Client: The target is a Mor transcription activator family protein from Azonexus.

Target sequence: MPDLFADQSMMEPLWRQLPGGMHPTLVEMAEHMYLHLVADQAAAALGHDHLAQIVIGQVDRVAAACGGSSFYLPRGILSRLSERDRQIAARFNGRNKRELAREYDLTEMRIDQIVAAVRLADFQRRQGKLDLPD

Starting minibinder: MEEKKIAYAVLKGIFITFLALLKMKKEGKISPSLEEYLKLSEEEEKKIEEKIKEILKKAKNLEEALDFAIEIVKEEYKKNQ

Computed backbone of the complex, before any changes:
Amino acid sequence: MPDLFADQSMMEPLWRQLPGGMHPTLVEMAEHMYLHLVADQAAAALGHDHLAQIVIGQVDRVAAACGGSSFYLPRGILSRLSERDRQIAARFNGRNKRELAREYDLTEMRIDQIVAAVRLADFQRRQGKLDLPD
Amino acid sequence: MEEKKIAYAVLKGIFITFLALLKMKKEGKISPSLEEYLKLSEEEEKKIEEKIKEILKKAKNLEEALDFAIEIVKEEYKKNQ
């Protein structure tokens, strides 16, 4: 099946590489900067992954200059999501956080963090549970 | 050169979004998205273009151009505190 939501495919290189916990205003800045660059014929020649890296780096530098200390979680946290983490996120229904925390021997806060990280990594999903093939 | 066209586009994106952030901060608004502030006046576009041209005259590659751009961002932010 062809991917009918190409705009969402276009965002994947940025969303995949965003550091966890980035302030929503900074995420919005990164998204607009990235969309501007991928739409430009000359800039697009760098490739979408490279543009995403430039955007994230520049937003981080602007935040450090303008908003106090910048933050950056190692990219490995998002890229190393374990099978456990994906199972936790898949089972999460909003009412079973305590049960999941007990079962996996984690805090409820850690469950929230894992669910958020998996959802960030899986941002191409629409309509709740749509998995699109590559 | 294709490299300079790419650098121009990247620098323009940075300055447009930074200027929008400054506008939003000056107005003290919390709720509006950054999108409202991305529209540029003719004067603003001209100022951005001039800054980009100056950077590209002295930068030897994209990495150096980005370094110069962030120094400009730092100075502009200080003026608006």

Consultant: All structures and binding outcomes here are computational predictions, and none has been measured.

Client: What do T17Y and M24Y do to the binder?

Consultant: Predicted affinity is higher, and this design becomes the reference. The starting binder has no reliable pose, whereas now Y17, on its first helix, rests against target M33. Y24 finds no steady partner. A larger aromatic surface may help the helix settle, but neither replacement is tested alone.

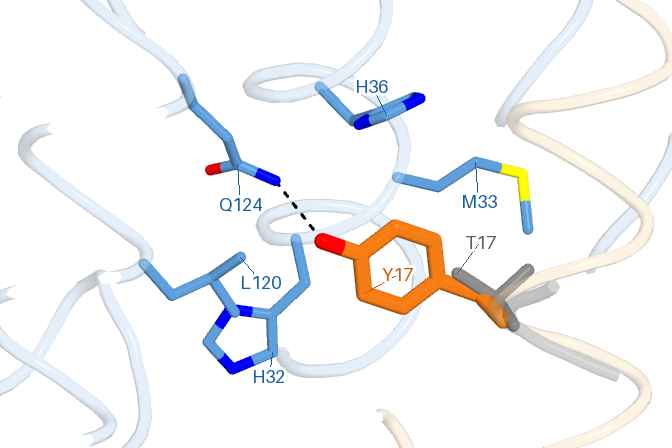
T17Y near target H32, M33 and H36, with old side chains gray, new ones orange and target residues blue. Throughout, dashed lines are the polar contacts of just the one model drawn; a bond that most other predictions lack is treated as absent in the text.

Client: How about K12R, L34I and Y77F?

Consultant: Predicted affinity is much lower, with no dependable pose. In the reference, K12 has no lasting contact, L34 on the second helix meets target H32, and Y77 on the fourth meets target C66. Altered branching at 34 or the missing hydroxyl at 77 could be responsible.

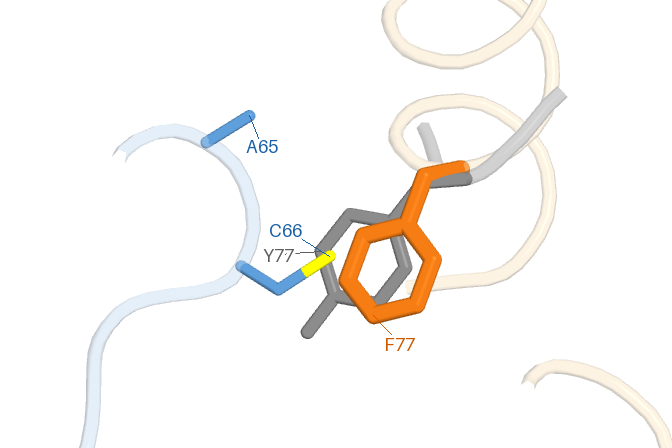
Y77F overlaid on the reference pose, beside target A65 and C66.

Client: And Y24M with Y77L?

Consultant: The pair is predicted to be very damaging, leaving the binder's placement uncertain. Since Y24 has no steady contact, I suspect the loss of the tyrosine against target C66, although restoring methionine at 24 may also matter.

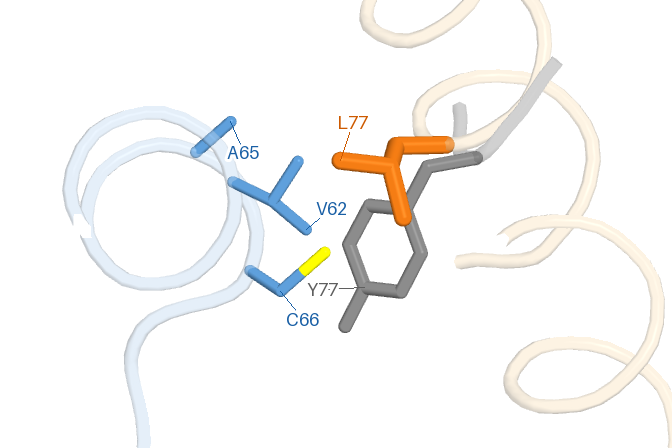
Y77L overlaid on the reference pose, near target V62, A65 and C66.

Client: What happens with A9N and K25A?

Consultant: Predicted affinity falls sharply, and no clear binding mode remains. Binder A9 lies against target A43, while K25 only grazes target S70. Asparagine is larger, more polar and less comfortable in a helix, so it may fit that spot poorly.

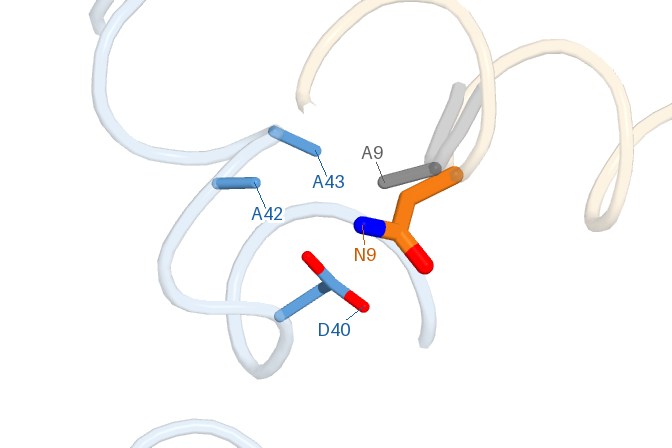
A9N overlaid on the reference pose, near target D40, A42 and A43.

Client: Then I6V and E35K?

Consultant: They are predicted to be tolerated, with no real gain, so the reference stays. Binder I6 touches target A45 and L46; the shorter valine touches A42 and L46 in a shifted pose. K35 reaches target H32, where E35 had no steady partner. The contacts seem to rearrange without improving.

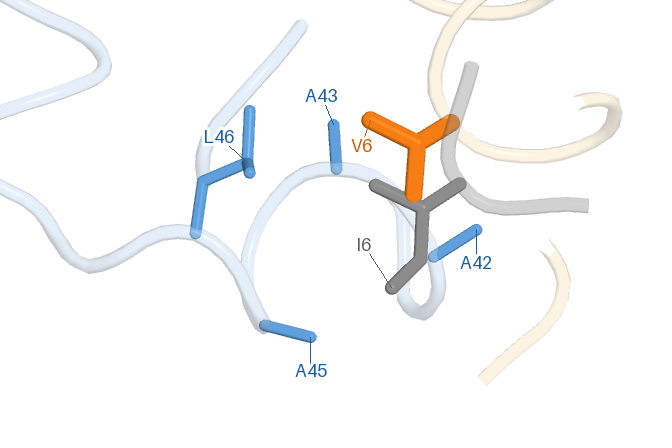
I6V beside target A42, A43, A45 and L46.

Client: What about V10P and I16L?

Consultant: These are predicted to be strongly damaging, and the pose becomes unreliable. Binder V10 brushes target L37, L46, L51 and I54, and I16 leans on target H36. Proline cannot donate a backbone hydrogen bond, so it probably distorts the first helix.

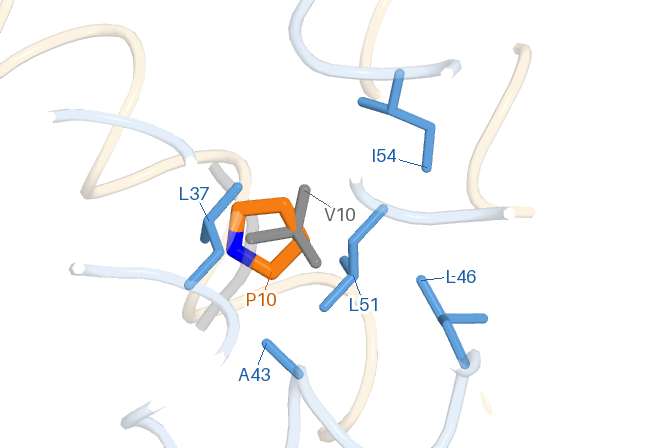
V10P overlaid on the reference pose, among target L37, L46, L51 and I54.

Client: How do I14D and I70Q fare?

Consultant: Predicted affinity is lower, without a trustworthy pose. In the reference, I14 sits against target M33 and Q58, and I70 against target R61. Both replacements remove hydrophobic surface, and aspartate may additionally put a charge where it is costly to bury.

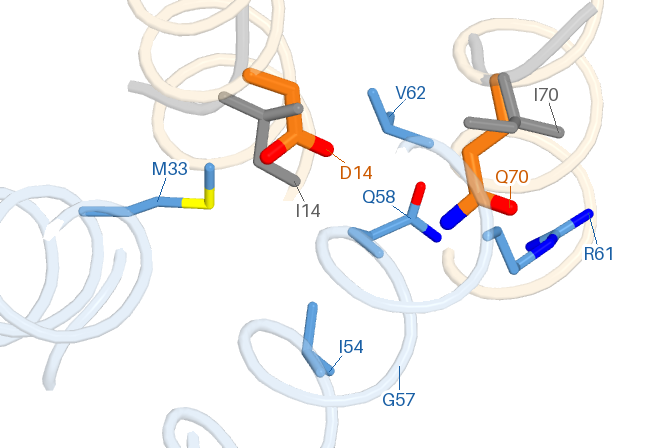
I14D and I70Q overlaid on the reference pose, near target M33, Q58 and R61.

Client: And A9L with F18T?

Consultant: This combination is predicted to be damaging, and the binder has no settled position. Leucine may crowd target A43, where alanine fits. F18 makes no steady target contact, but threonine there could weaken the binder's own helix.

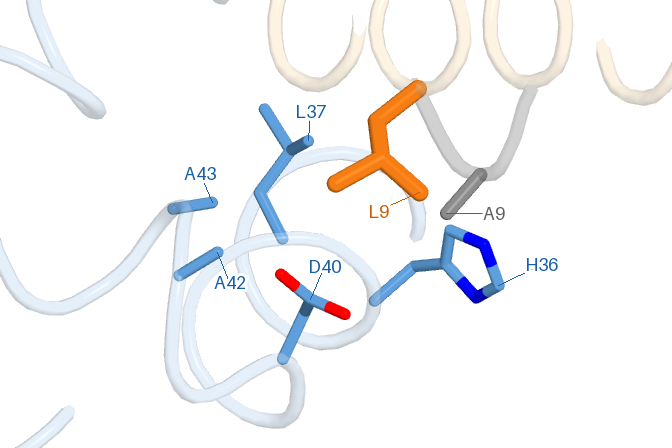
A9L near target D40, A42 and A43.

Client: What follows from Y17R and L34I?

Consultant: Predicted affinity drops steeply, with no convincing pose. Arginine puts a charge where Y17 meets the nonpolar target M33. However, L34I changes the residue against target H32 and appeared in an earlier poor design, so either could be at fault.

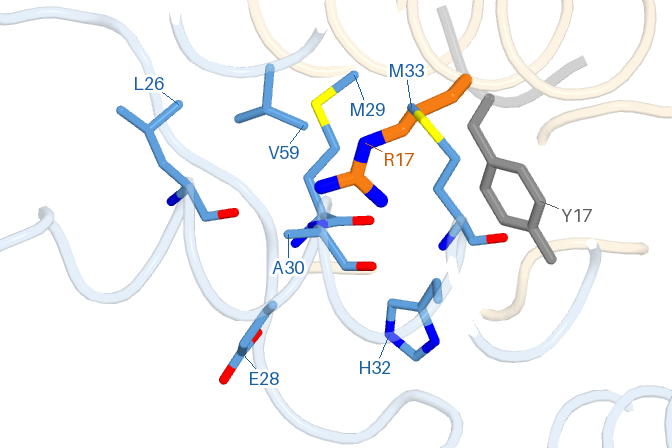
Y17R overlaid on the reference pose, near target M29, H32 and M33.

Client: What do you make of K5F and P32N?

Consultant: They are predicted to be highly damaging, and the pose is again undefined. Binder K5 only skims target A42, and P32 sits in a loop with no steady target contact. Those contacts do not explain the loss.

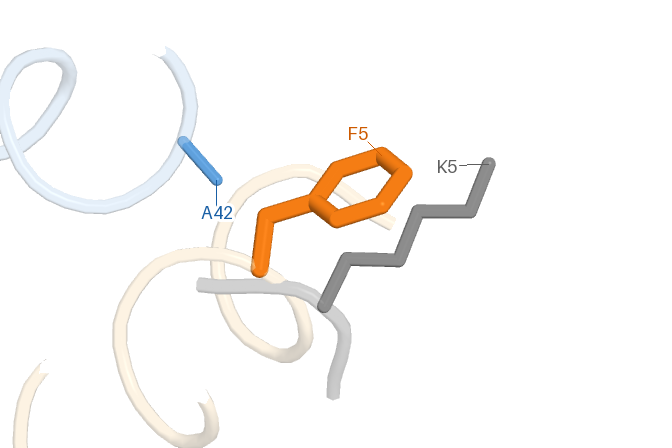
K5F overlaid on the reference pose, beside target A42.

Client: How about G13Q and L38F?

Consultant: Predicted affinity is much higher, making this the new reference. G13 hardly reaches target M33, H36 and L37, while glutamine nestles against them. L38 had no steady partner, but F38 rests on target M29 and H32. Both plausibly fill empty space, though their shares cannot be separated.

The pose also shifts. Binder Y17 hydrogen-bonds to the backbone of target V59, and binder F18 and L21 reach target C66, while contacts with target A43 and A65 are lost.

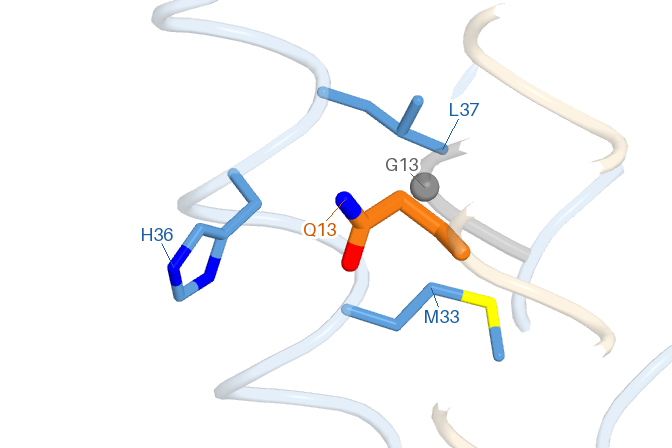
G13Q beside target M33, H36 and L37.

Client: And Q13R, I14R and L34M?

Consultant: Together they are predicted to be severely damaging, and no reliable pose survives. In the reference, Q13 meets target M33, H36 and L37, I14 meets target Q58, and L34 meets target T25, E28 and M29. Adjacent arginines probably bring too much bulk and charge to a largely nonpolar surface.

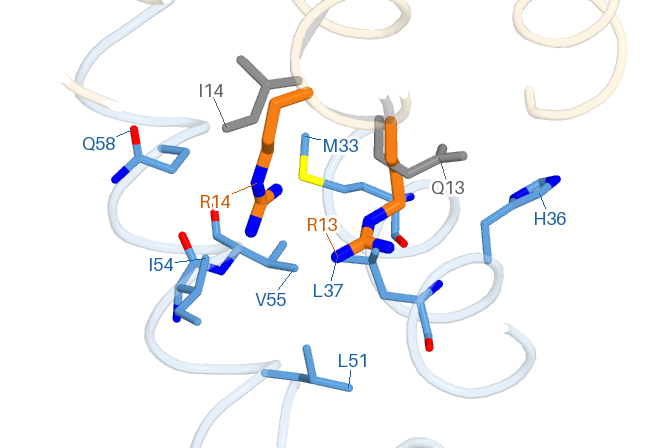
Q13R and I14R overlaid on the reference pose, near target M33, H36, L37 and Q58.

Client: What about Y24F, L66M and Y77W?

Consultant: Predicted affinity is about the same, and the reference stands. Y24 now hydrogen-bonds to target T25 and touches target M29; phenylalanine trades these for target F71. Binder M66 meets target Q58 just as leucine does. W77 preserves tyrosine's packing on target C66 and the hydrogen bond to its backbone, presumably through the indole NH.

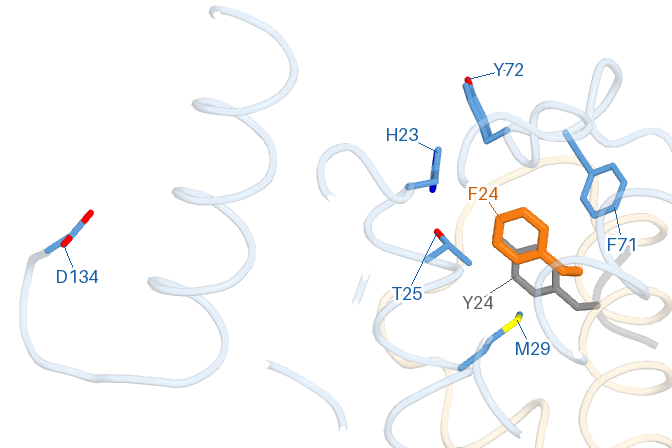
Y24F near target T25, M29 and F71.

Client: Then V10I, Y17T and K25Q?

Consultant: This set is predicted to be advantageous and becomes the reference. I10 presses against target L37 and I54, which valine only brushes, so its extra carbon may improve the fit. T17, the starting residue, keeps target M29 but gives up tyrosine's contacts with M33, V59 and V62, including the hydrogen bond. Q25, like the lysine, only grazes target C66.

The pose moves, and the backbone of binder L34 gains a hydrogen bond to target E28. No replacement can take sole credit, but tyrosine at 17 appears dispensable in this setting.

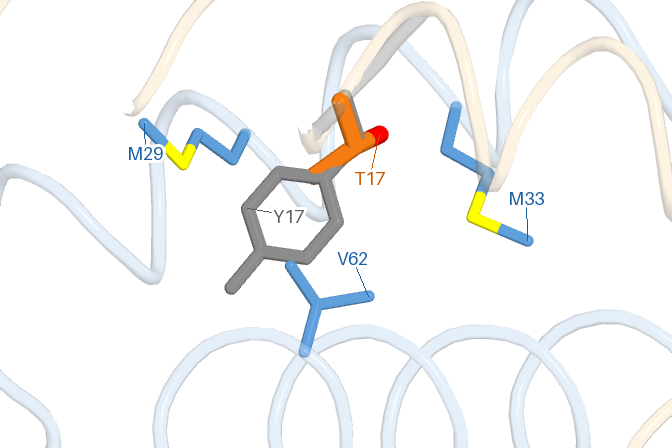
Y17T near target M29, M33 and V62, with the old binder overlaid on the new pose.

Client: What do I14A and E63M do?

Consultant: Predicted affinity is far lower. Alanine loses I14's contact with target Q58 and scarcely reaches target M33, while binder F18 and L21 come away from target C66. M63 finds target Q127 and G128, where glutamate had no steady partner. Perhaps alanine is too short to support the first helix against the target.

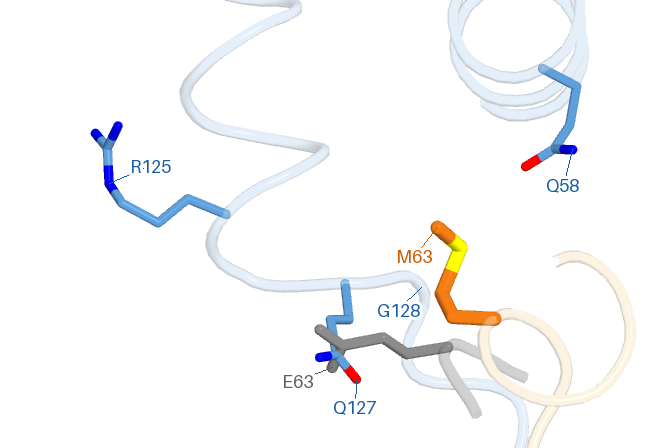
E63M near target R125, Q127 and G128.

Client: And E2D, F38P and Y77F?

Consultant: The design is predicted to be very damaging to binding. D2 loses only a glancing contact with target A42. Proline gives up F38's packing on target M29 and H32 and may disrupt the second helix. F77 still touches target C66, and adds F71 and L73, but cannot make the hydrogen bond. Either of these last two replacements could account for the decline.

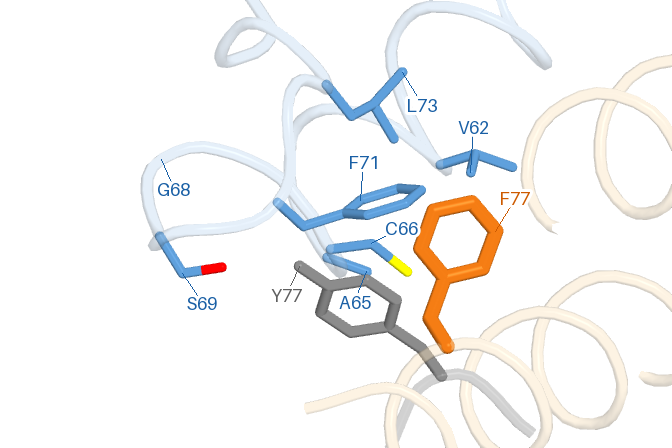
Y77F near target C66, F71 and L73.

Client: How do M1Q and I14N fare?

Consultant: They are predicted to be tolerated, with affinity essentially unchanged, so the reference is kept. Binder position 1 has no steady contact either way. N14 stays against target Q58 and adds a hydrogen bond to it. Given the results with aspartate, arginine and alanine, this position may need a medium-sized, uncharged side chain rather than a strictly hydrophobic one.

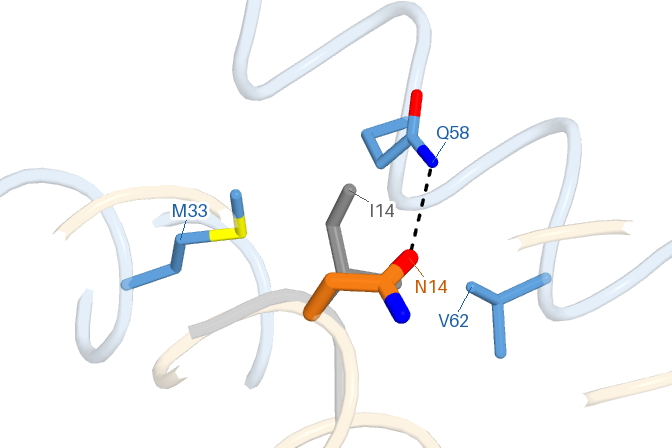
I14N near target M33, Q58 and V62.

Client: Which design is best overall, and what does this target want?

Consultant: The best carries V10I, G13Q, M24Y, K25Q and L38F relative to the start. Its predicted affinity is far higher, and its interface is confidently modelled.

Final sequence: MEEKKIAYAILKQIFITFLALLKYQKEGKISPSLEEYFKLSEEEEKKIEEKIKEILKKAKNLEEALDFAIEIVKEEYKKNQ

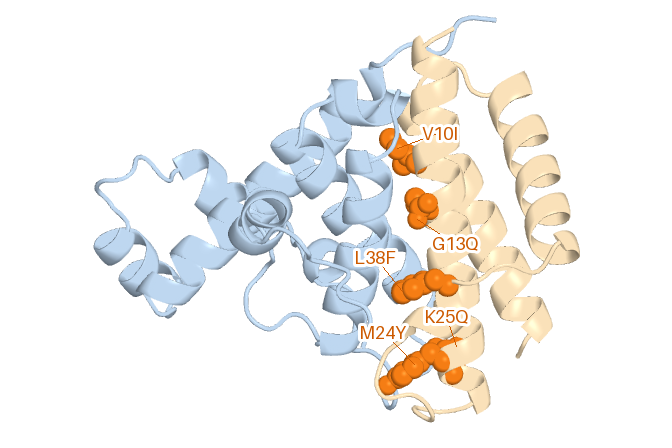
The final complex, with the target pale blue, the binder pale orange and side chains that differ from the start as orange spheres.

Consultant: The predictions favor close, mostly uncharged packing on the target's helices. On the binder's first helix, that means branched hydrophobic residues at 6, against target A42, A43 and L46, and at 10, against L37 and I54. Alanine suits position 9, glutamine at 13 covers target M33, H36 and L37, and isoleucine or asparagine at 14 meets target Q58. Threonine suffices at 17, while F18 and L21 bring hydrophobic bulk to target C66, and an aromatic fits at 24.

On the second helix, L34 and F38 cover target M29 and its neighbors. On the fourth, I70 packs against target R61, D67 forms a salt bridge with it, and position 77 favors an aromatic that can donate a hydrogen bond to the backbone of target C66.

The predictions argue against proline in the contacting helices, charge at 13, 14 or 17, larger residues at 9, alanine at 14, and phenylalanine or leucine at 77. These preferences remain inferences, because every design combines several replacements.